Designing an antibody against a cold-shock protein

Our target is a cold-shock protein from Hyphomicrobiales, or possibly one domain of it. The site is a face of strands, with hydrophobic side chains surrounded by charged loops and a short helix.

Here is the target: MCKGTVKHYDGRKGVGIVIPDNGGKDLIIDIKALDRAGLGSPAIGQTLEFDVETDRHGREFAVSLRLT

And here is our starting antibody Fv: VH: QVQLPESGPRLVKPSETLSLTCSVSGESISSREAEWTWIRQHPGKGLEWIGNIDSSGNTNYSPSLKTRLTISIDTSKNQFYLRLNSATAADTAVYYCARLHVERYDDIPRPSYIDVWGQGTTVTVSS VL: DIVMTQSPLSLPVTPGEPASISCRSSQSYLGGDEDLSLDWYLQKPGQSPQLLIYLISILDSGVPDRFSGSGSGTYFTLKISRVEAEDVGVYYCMQEVDGIWTFGQGTKVEIK

Predicted structure:
């Protein structure tokens, strides 16, 4: 379980970026993860808790999003 | 591993049609996670996007080339093609095919990026 | 049509030192908070281009964490915290707006 801060969100394309508190690489938030969490568009600077998942191409995503 | 070898004539005469084939291996060209892209690089210059096509045949073309440009796809051969009519010396370039990664959520297209490139083929347009 | 302008166009570097490349878009893509359609590609000498960074700051798989991307609106930056000899090549930014993909002119990074 990781925490991080929303750096960007593009509402037209349903994708955003979170900066992990632990100093790791920036991670993708997509609209699928927001919808599963019952969340709307996040604000820049908002803090979230999340898990990290890797797709079959080795790309990492923030999933299981929740408000802190 | 996805590979995208380009093939076709390396010399094209002015006013004739420049035609290239990209043979996709390691992935089905019908993948919903991909669109297929042509990009070129003029001698000593930077990259120029030409256009892309999805597995259903929908295309986006560079406005500067659109009137001369046809991109097509043959899913049974796992290939896609570039045709550029009325070639001129200004069309001399290295031509790359590439995979545009696309993720979809329902019918909403999401940001895409070019994640696999072919090795490139040089086409010279000269008398 | 948008124009992507990179600066500098030529960047001689000393190994071990930081490097920074900027990319400016001629127009901002309106949509919610920020436009995320900004990627970076590297073309090493004699090779095809390869994806380095997408969505402004997301490193592609296998890209070392000495690379970073940042920016918003119309101004974006790629940074290398400590340049290595393998980092030489031409760096291109790219943006997609309304189904049109546009590359910057490229920044040639070379060891001085």
């Amino acid at each position: 379980m990781c925490k991080g801060t929303v750096k960007h969100y593009d509402g037209r394309k349903g994708v955003g970026i979170v900066i992990p508190d632990n100093g790791g690489k920036d991670l993708i938030i997509d609209i699928k993860a927001l919808d599963r969490a019952g969340l709307g568009s996040p604000a820049i600077g908002q803090t979230l808790e999340f898990d990290v998942e890797t797709d079959r191409h080795g790309r990492e995503f923030a999933v299981s999003l929740r408000l802190t | 591993q996805v590979q995208l070898p380009e093939s076709g004539p390396r010399l094209v005469k002015p006013s004739e049609t420049l035609s290239l084939t990209c043979s996709v291996s390691g992935e089905s060209i019908s993948s919903r996670e991909a669109e297929w892209t042509w990009i070129r690089q003029h001698p000593g210059k930077g990259l120029e996007w030409i256009g892309n096509i999805d597995s259903s045949g929908n295309t986006n073309y560079s406005p500067s080339l659109k009137t001369r440009l046809t991109i097509s796809i043959d899913t049974s051969k796992n290939q896609f093609y570039l045709r550029l009519n009325s070639a001129t010396a200004a069309d001399t370039a290295v031509y790359y095919c590439a995979r545009l990664h696309v993720e979809r959520y329902d019918d909403i297209p999401r940001p895409s990026y070019i994640d696999v490139w072919g090795q490139g083929t040089t086409v010279t347009v000269s008398s | 049509d948008i124009v992507m302008t990179q600066s500098p166009l030529s960047l001689p570097v000393t190994p071990g030192e930081p490097a920074s490349i900027s990319c400016r878009s001629s127009q901002s893509y309106l949509g919610g908070d920020e436009d995320l359609s900004l990627d970076w590609y590297l073309q090493k000498p004699g090779q095809s281009p390869q994806l380095l960074i997408y969505l402004i700051s997301i490193l592609d798989s296998g890209v070392p964490d000495r690379f970073s991307g940042s920016g918003s609106g119309t101004y974006f930056t790629l940074k290398i915290s400590r340049v290595e000899a393998e980092d030489v090549g031409v760096y291109y930014c790219m943006q997609e707006v309304d189904g049109i993909w546009t590359f910057g002119q490229g920044t040639k990074v070379e060891i001085k």

Numbering runs sequentially along each chain. Antibody residues are labelled heavy or light, and all others belong to the target. Every structure and every change in binding is computed, not measured. Each candidate is built on, and compared with, the best design so far, which we call the incumbent.

Candidate 1. We begin with light L59F, in CDR-L2, and the prediction places it level with the incumbent. Leucine and phenylalanine both rest against target K25, so the larger ring finds no new partner. We keep the leucine.

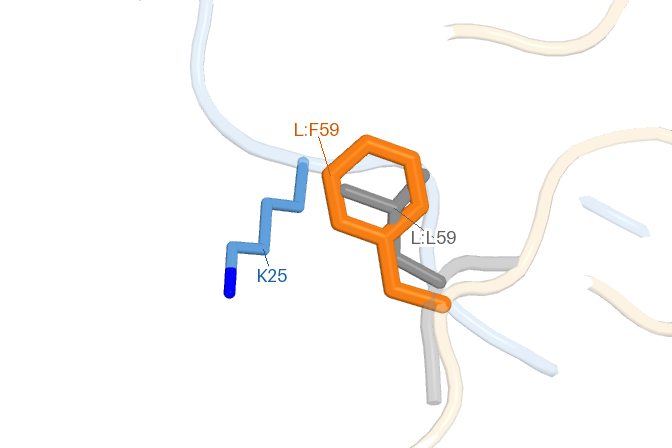
Light L59F beside target K25, with the old side chain gray, the new one orange and target residues blue. Dashes in these pictures mark polar contacts in a single prediction; the description keeps to bonds found in a majority of the models.

Candidate 2. The heavy P111I form, edited in CDR-H3, is predicted to grip the target more tightly. Proline lies against K13 and V15, whereas isoleucine lies against V15 and I28. A branched hydrocarbon between two hydrophobic partners plausibly explains the gain, although the salt bridge to R59 also passes from heavy D115 to heavy E103. This becomes the incumbent.

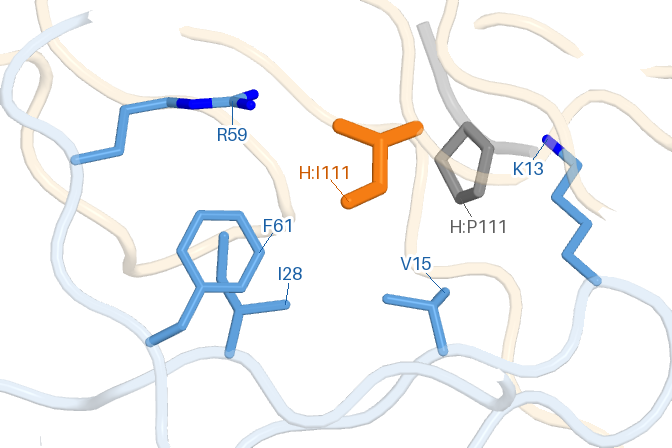
Heavy P111I with target K13, V15, I28, R59 and F61.

Candidate 3. Heavy E103S, also in CDR-H3, produces equivalent predicted binding. Glutamate pairs with R59 but sits near the negative D55, while serine makes no lasting contact. Perhaps giving up an attraction and a repulsion together comes out even. The incumbent stays.

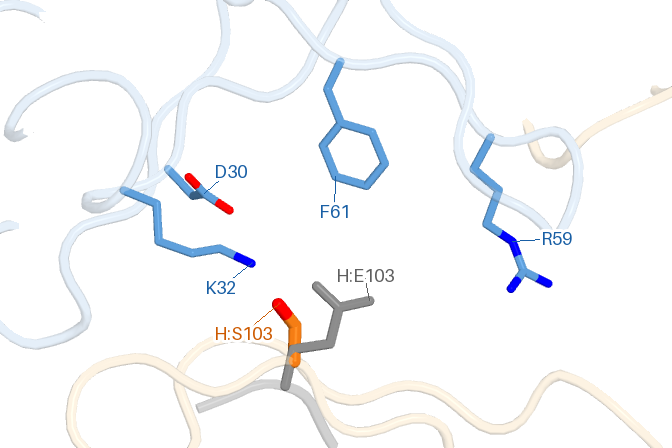
Heavy E103S with target D30, K32, R59 and F61.

Candidate 4. We alter CDR-L1 by light S37N, and the modelled grip stays about as it was. Serine hydrogen-bonds to K13, which asparagine only grazes. Elsewhere, heavy R110 picks up packing against I31, so either the lost bond matters little or it is offset. We keep the serine.

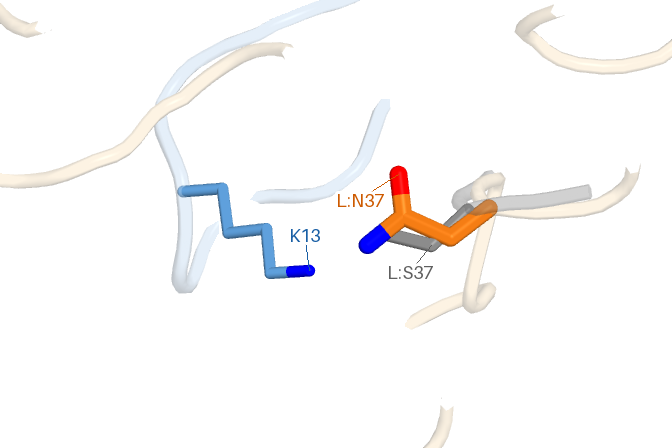
Light S37N near target K13.

Candidate 5. For heavy Y105T, in CDR-H3, the prediction falls below the incumbent. Both side chains pack against I31 and K32 on the helix, but only tyrosine hydrogen-bonds to target D35. Threonine has a hydroxyl too, though probably on too short a side chain to reach. Tyrosine stays.

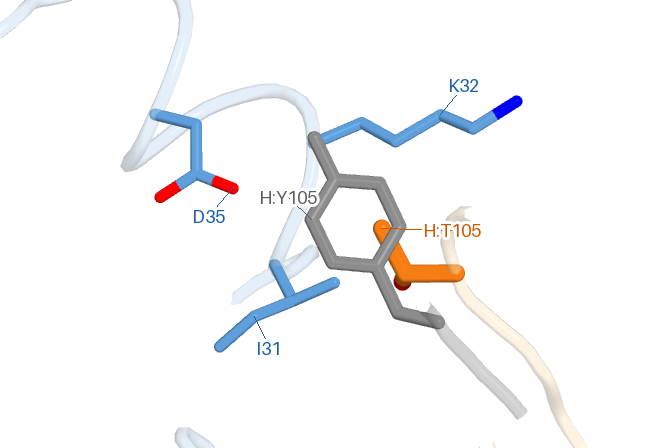
Heavy Y105T with target I31, K32 and D35.

Candidate 6. The heavy Y113F/light S57W form is expected to grip far less tightly. In the incumbent, heavy Y113 in CDR-H3 only brushes R59, and light S57 in CDR-L2 hydrogen-bonds to D26. The edited antibody cannot be placed on the target with confidence, so we have no new contacts to read. Tryptophan may crowd a spot suited to serine, but we cannot separate the edits, and we keep neither.

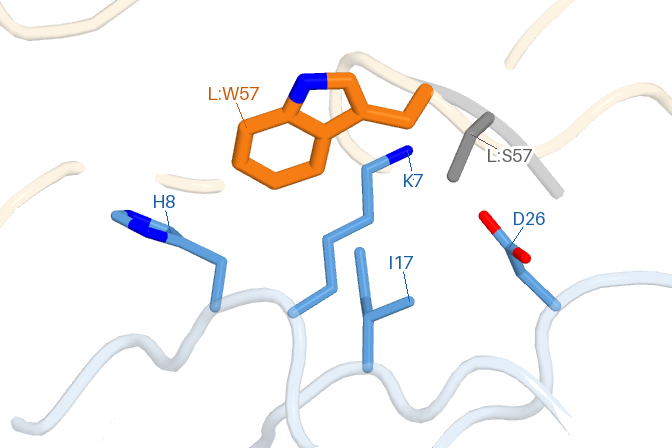
Light S57W with target K7, H8, I17 and D26.

Candidate 7. Heavy E103Y gives tighter predicted binding. Tyrosine gives up the salt bridge to R59, but packs against both R59 and D30 and hydrogen-bonds to D30. Remember that serine also removed the charge, with no benefit. That suggests the gain comes from what the ring and its hydroxyl add. We carry this edit forward.

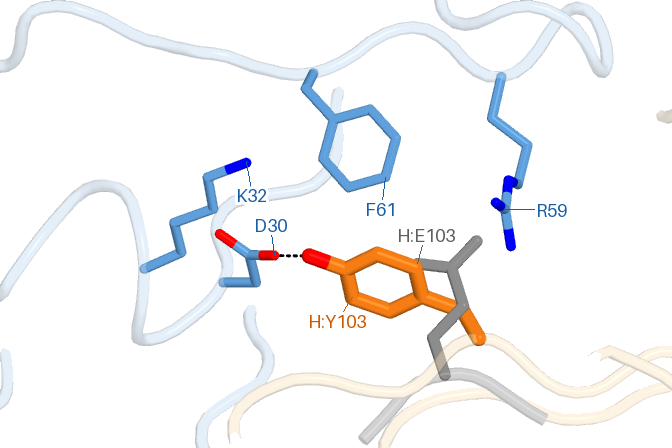
Heavy E103Y with target D30, K32, R59 and F61.

Candidate 8. We change CDR-H3 by heavy R110D, and the computed grip loosens sharply. Arginine hydrogen-bonds to the backbone of K13; with aspartate, no reliable pose emerges. Aspartate is short and cannot donate that bond, and its negative charge may be unwelcome near D30, the arginine's partner in the starting design. We keep the arginine.

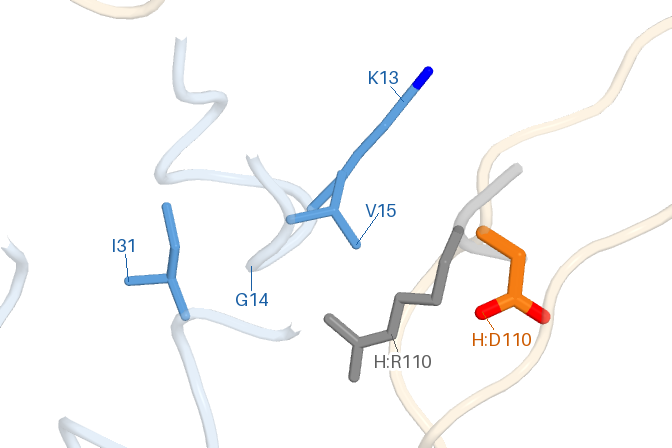
Heavy R110D with target K13, G14, V15 and I31.

Candidate 9. With heavy P109I/light D35I, the prediction rises above the incumbent. Heavy position 109, in CDR-H3, hardly meets K13 before or after. In CDR-L1, light D35 sits near the like-charged D10, which isoleucine merely skims. Light E34 also gains a hydrogen bond to the backbone of Y9. Relief of repulsion is a reasonable guess, but neither edit is tested alone. Both enter the incumbent.

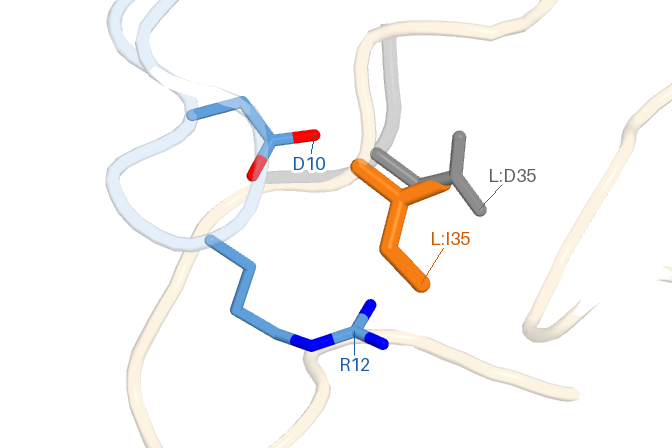
Light D35I with target D10 and R12.

Candidate 10. The light I35R form is predicted to hold the target less tightly. You might expect arginine to pair with D10, but it ends up near the positive R12, and light D33 and light E34 lose their hydrogen bonds to the target backbone. With both charges nearby, a neutral residue seems the better fit. Isoleucine stays.

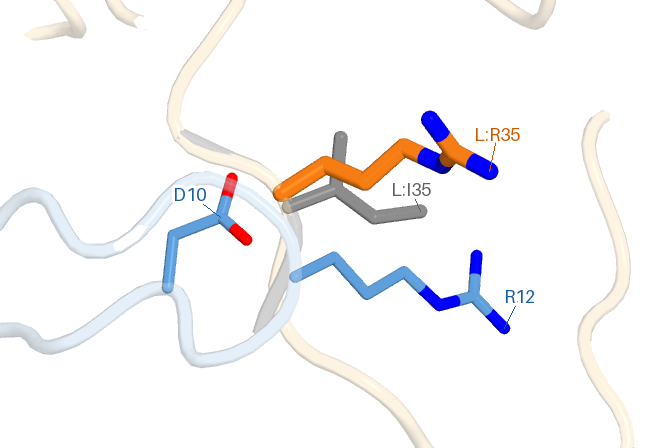
Light I35R with target D10 and R12.

Candidate 11. Light D98E, in CDR-L3, yields much the same modelled binding. Aspartate forms a salt bridge with R12, while the longer glutamate scarcely reaches its partner in the new pose. The contacts do not explain why that costs so little. The incumbent is unchanged.

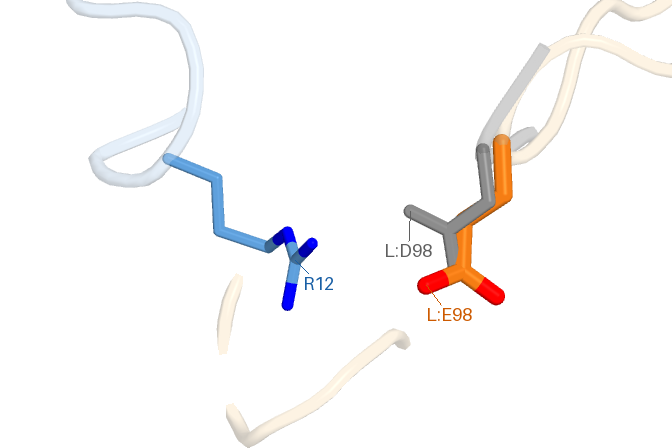
Light D98E near target R12.

Candidate 12. We apply heavy E33D/heavy Y103D, and the expected grip is roughly unchanged. In CDR-H1, the shorter aspartate loses a salt bridge to R56 and a hydrogen bond to H57. Heavy D103 trades the tyrosine's contacts with D30 for a salt bridge to R59, and heavy R110 now pairs with D30. These new pairs may offset the losses, but we cannot weigh each edit separately. Neither is kept.

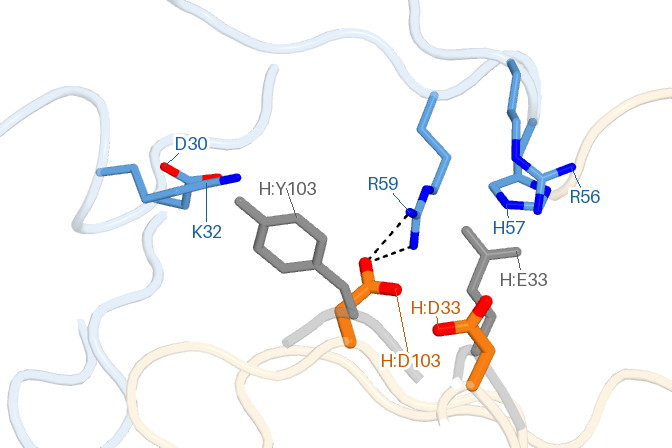
Heavy E33D/heavy Y103D with target D30, K32, R56, H57 and R59.

Candidate 13. For heavy Y103E, the prediction lands below the incumbent. Glutamate regains its salt bridge to R59 but loses the packing and hydrogen bond at D30, and this time heavy R110 gains no bridge there. That agrees with candidate 7, and suggests that pairing with R59 alone does not replace engaging D30. We keep the tyrosine.

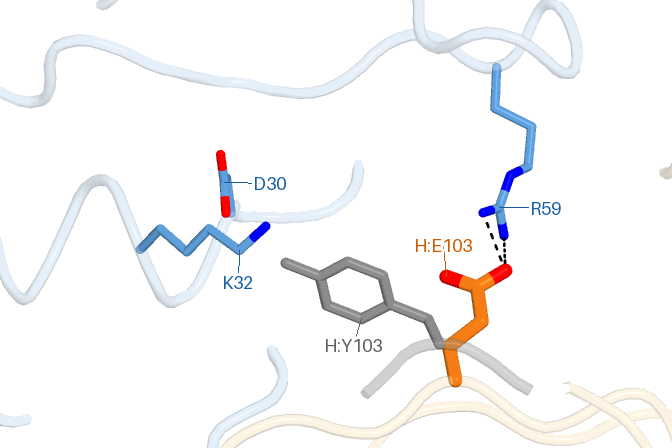
Heavy Y103E with target D30, K32 and R59.

Candidate 14. The heavy Y113F/light I58A form has a far weaker predicted grip. Phenylalanine still packs against R59 but lacks the hydrogen bond that tyrosine now makes to it. In CDR-L2, isoleucine covers I17, D26 and I28, while alanine holds none of them. Heavy Y103 also leaves D30. Lost hydrophobic packing is a plausible cause, yet heavy Y113F appears in candidate 6 too, so either edit could be responsible. We discard both.

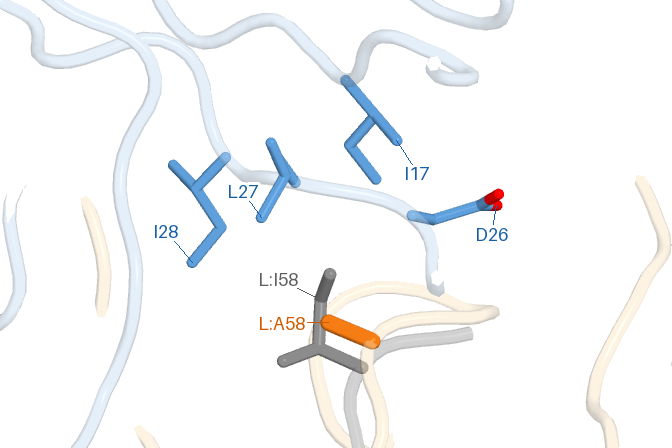
Light I58A with target I17, D26, L27 and I28.

Candidate 15. Light I58L produces equivalent computed binding. Leucine covers the same I17, D26 and I28, suggesting that hydrophobic bulk matters more here than the exact branching. The incumbent stays.

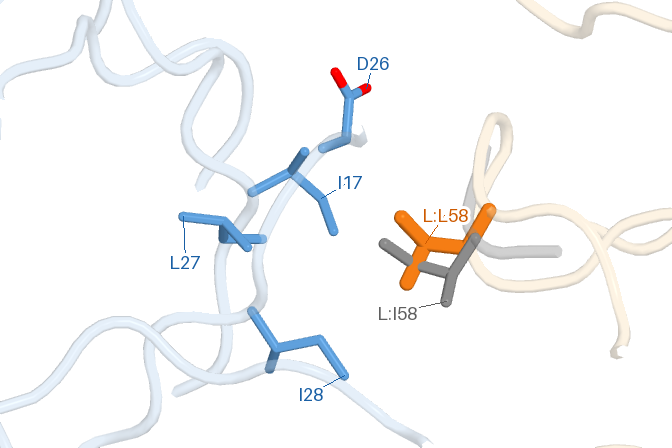
Light I58L with target I17, D26, L27 and I28.

Our best design is therefore candidate 9, carrying heavy E103Y/P109I/P111I and light D35I. It is predicted to bind far better than the start, with a confidently modelled interface.

Here is its sequence: VH: QVQLPESGPRLVKPSETLSLTCSVSGESISSREAEWTWIRQHPGKGLEWIGNIDSSGNTNYSPSLKTRLTISIDTSKNQFYLRLNSATAADTAVYYCARLHVYRYDDIIRISYIDVWGQGTTVTVSS VL: DIVMTQSPLSLPVTPGEPASISCRSSQSYLGGDEILSLDWYLQKPGQSPQLLIYLISILDSGVPDRFSGSGSGTYFTLKISRVEAEDVGVYYCMQEVDGIWTFGQGTKVEIK

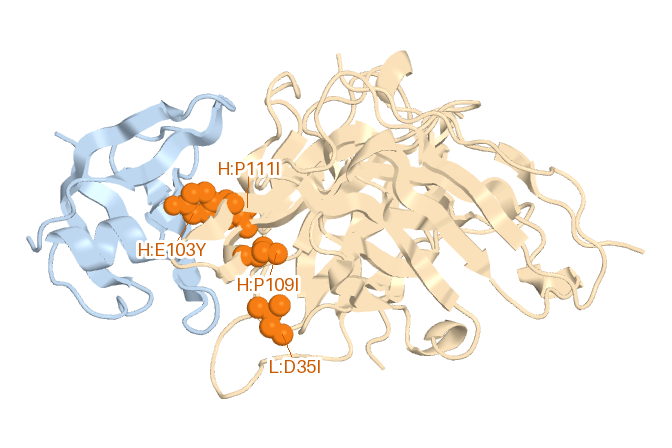
The final complex, with the target pale blue, the antibody pale orange and the side chains that differ from the start as orange spheres.

So what does this target want? The predictions favor hydrophobic cover over V15, I17 and I28, with isoleucine at heavy 111 and isoleucine or leucine at light 58, supported by light L36 and light L55. They favor tyrosines at heavy 103 and heavy 105, which combine packing with hydrogen bonds to target D30 and D35. They also favor arginine at heavy 110 and a neutral side chain at light 35. Salt bridges to R12, K13 and R56 ring the site, though some appear expendable.

The predictions argue against aspartate at heavy 110, glutamate at heavy 103, threonine at heavy 105 and arginine at light 35. And until their edits are tested singly, the cautious choice is to preserve heavy Y113, a small polar residue at light 57 and bulk at light 58.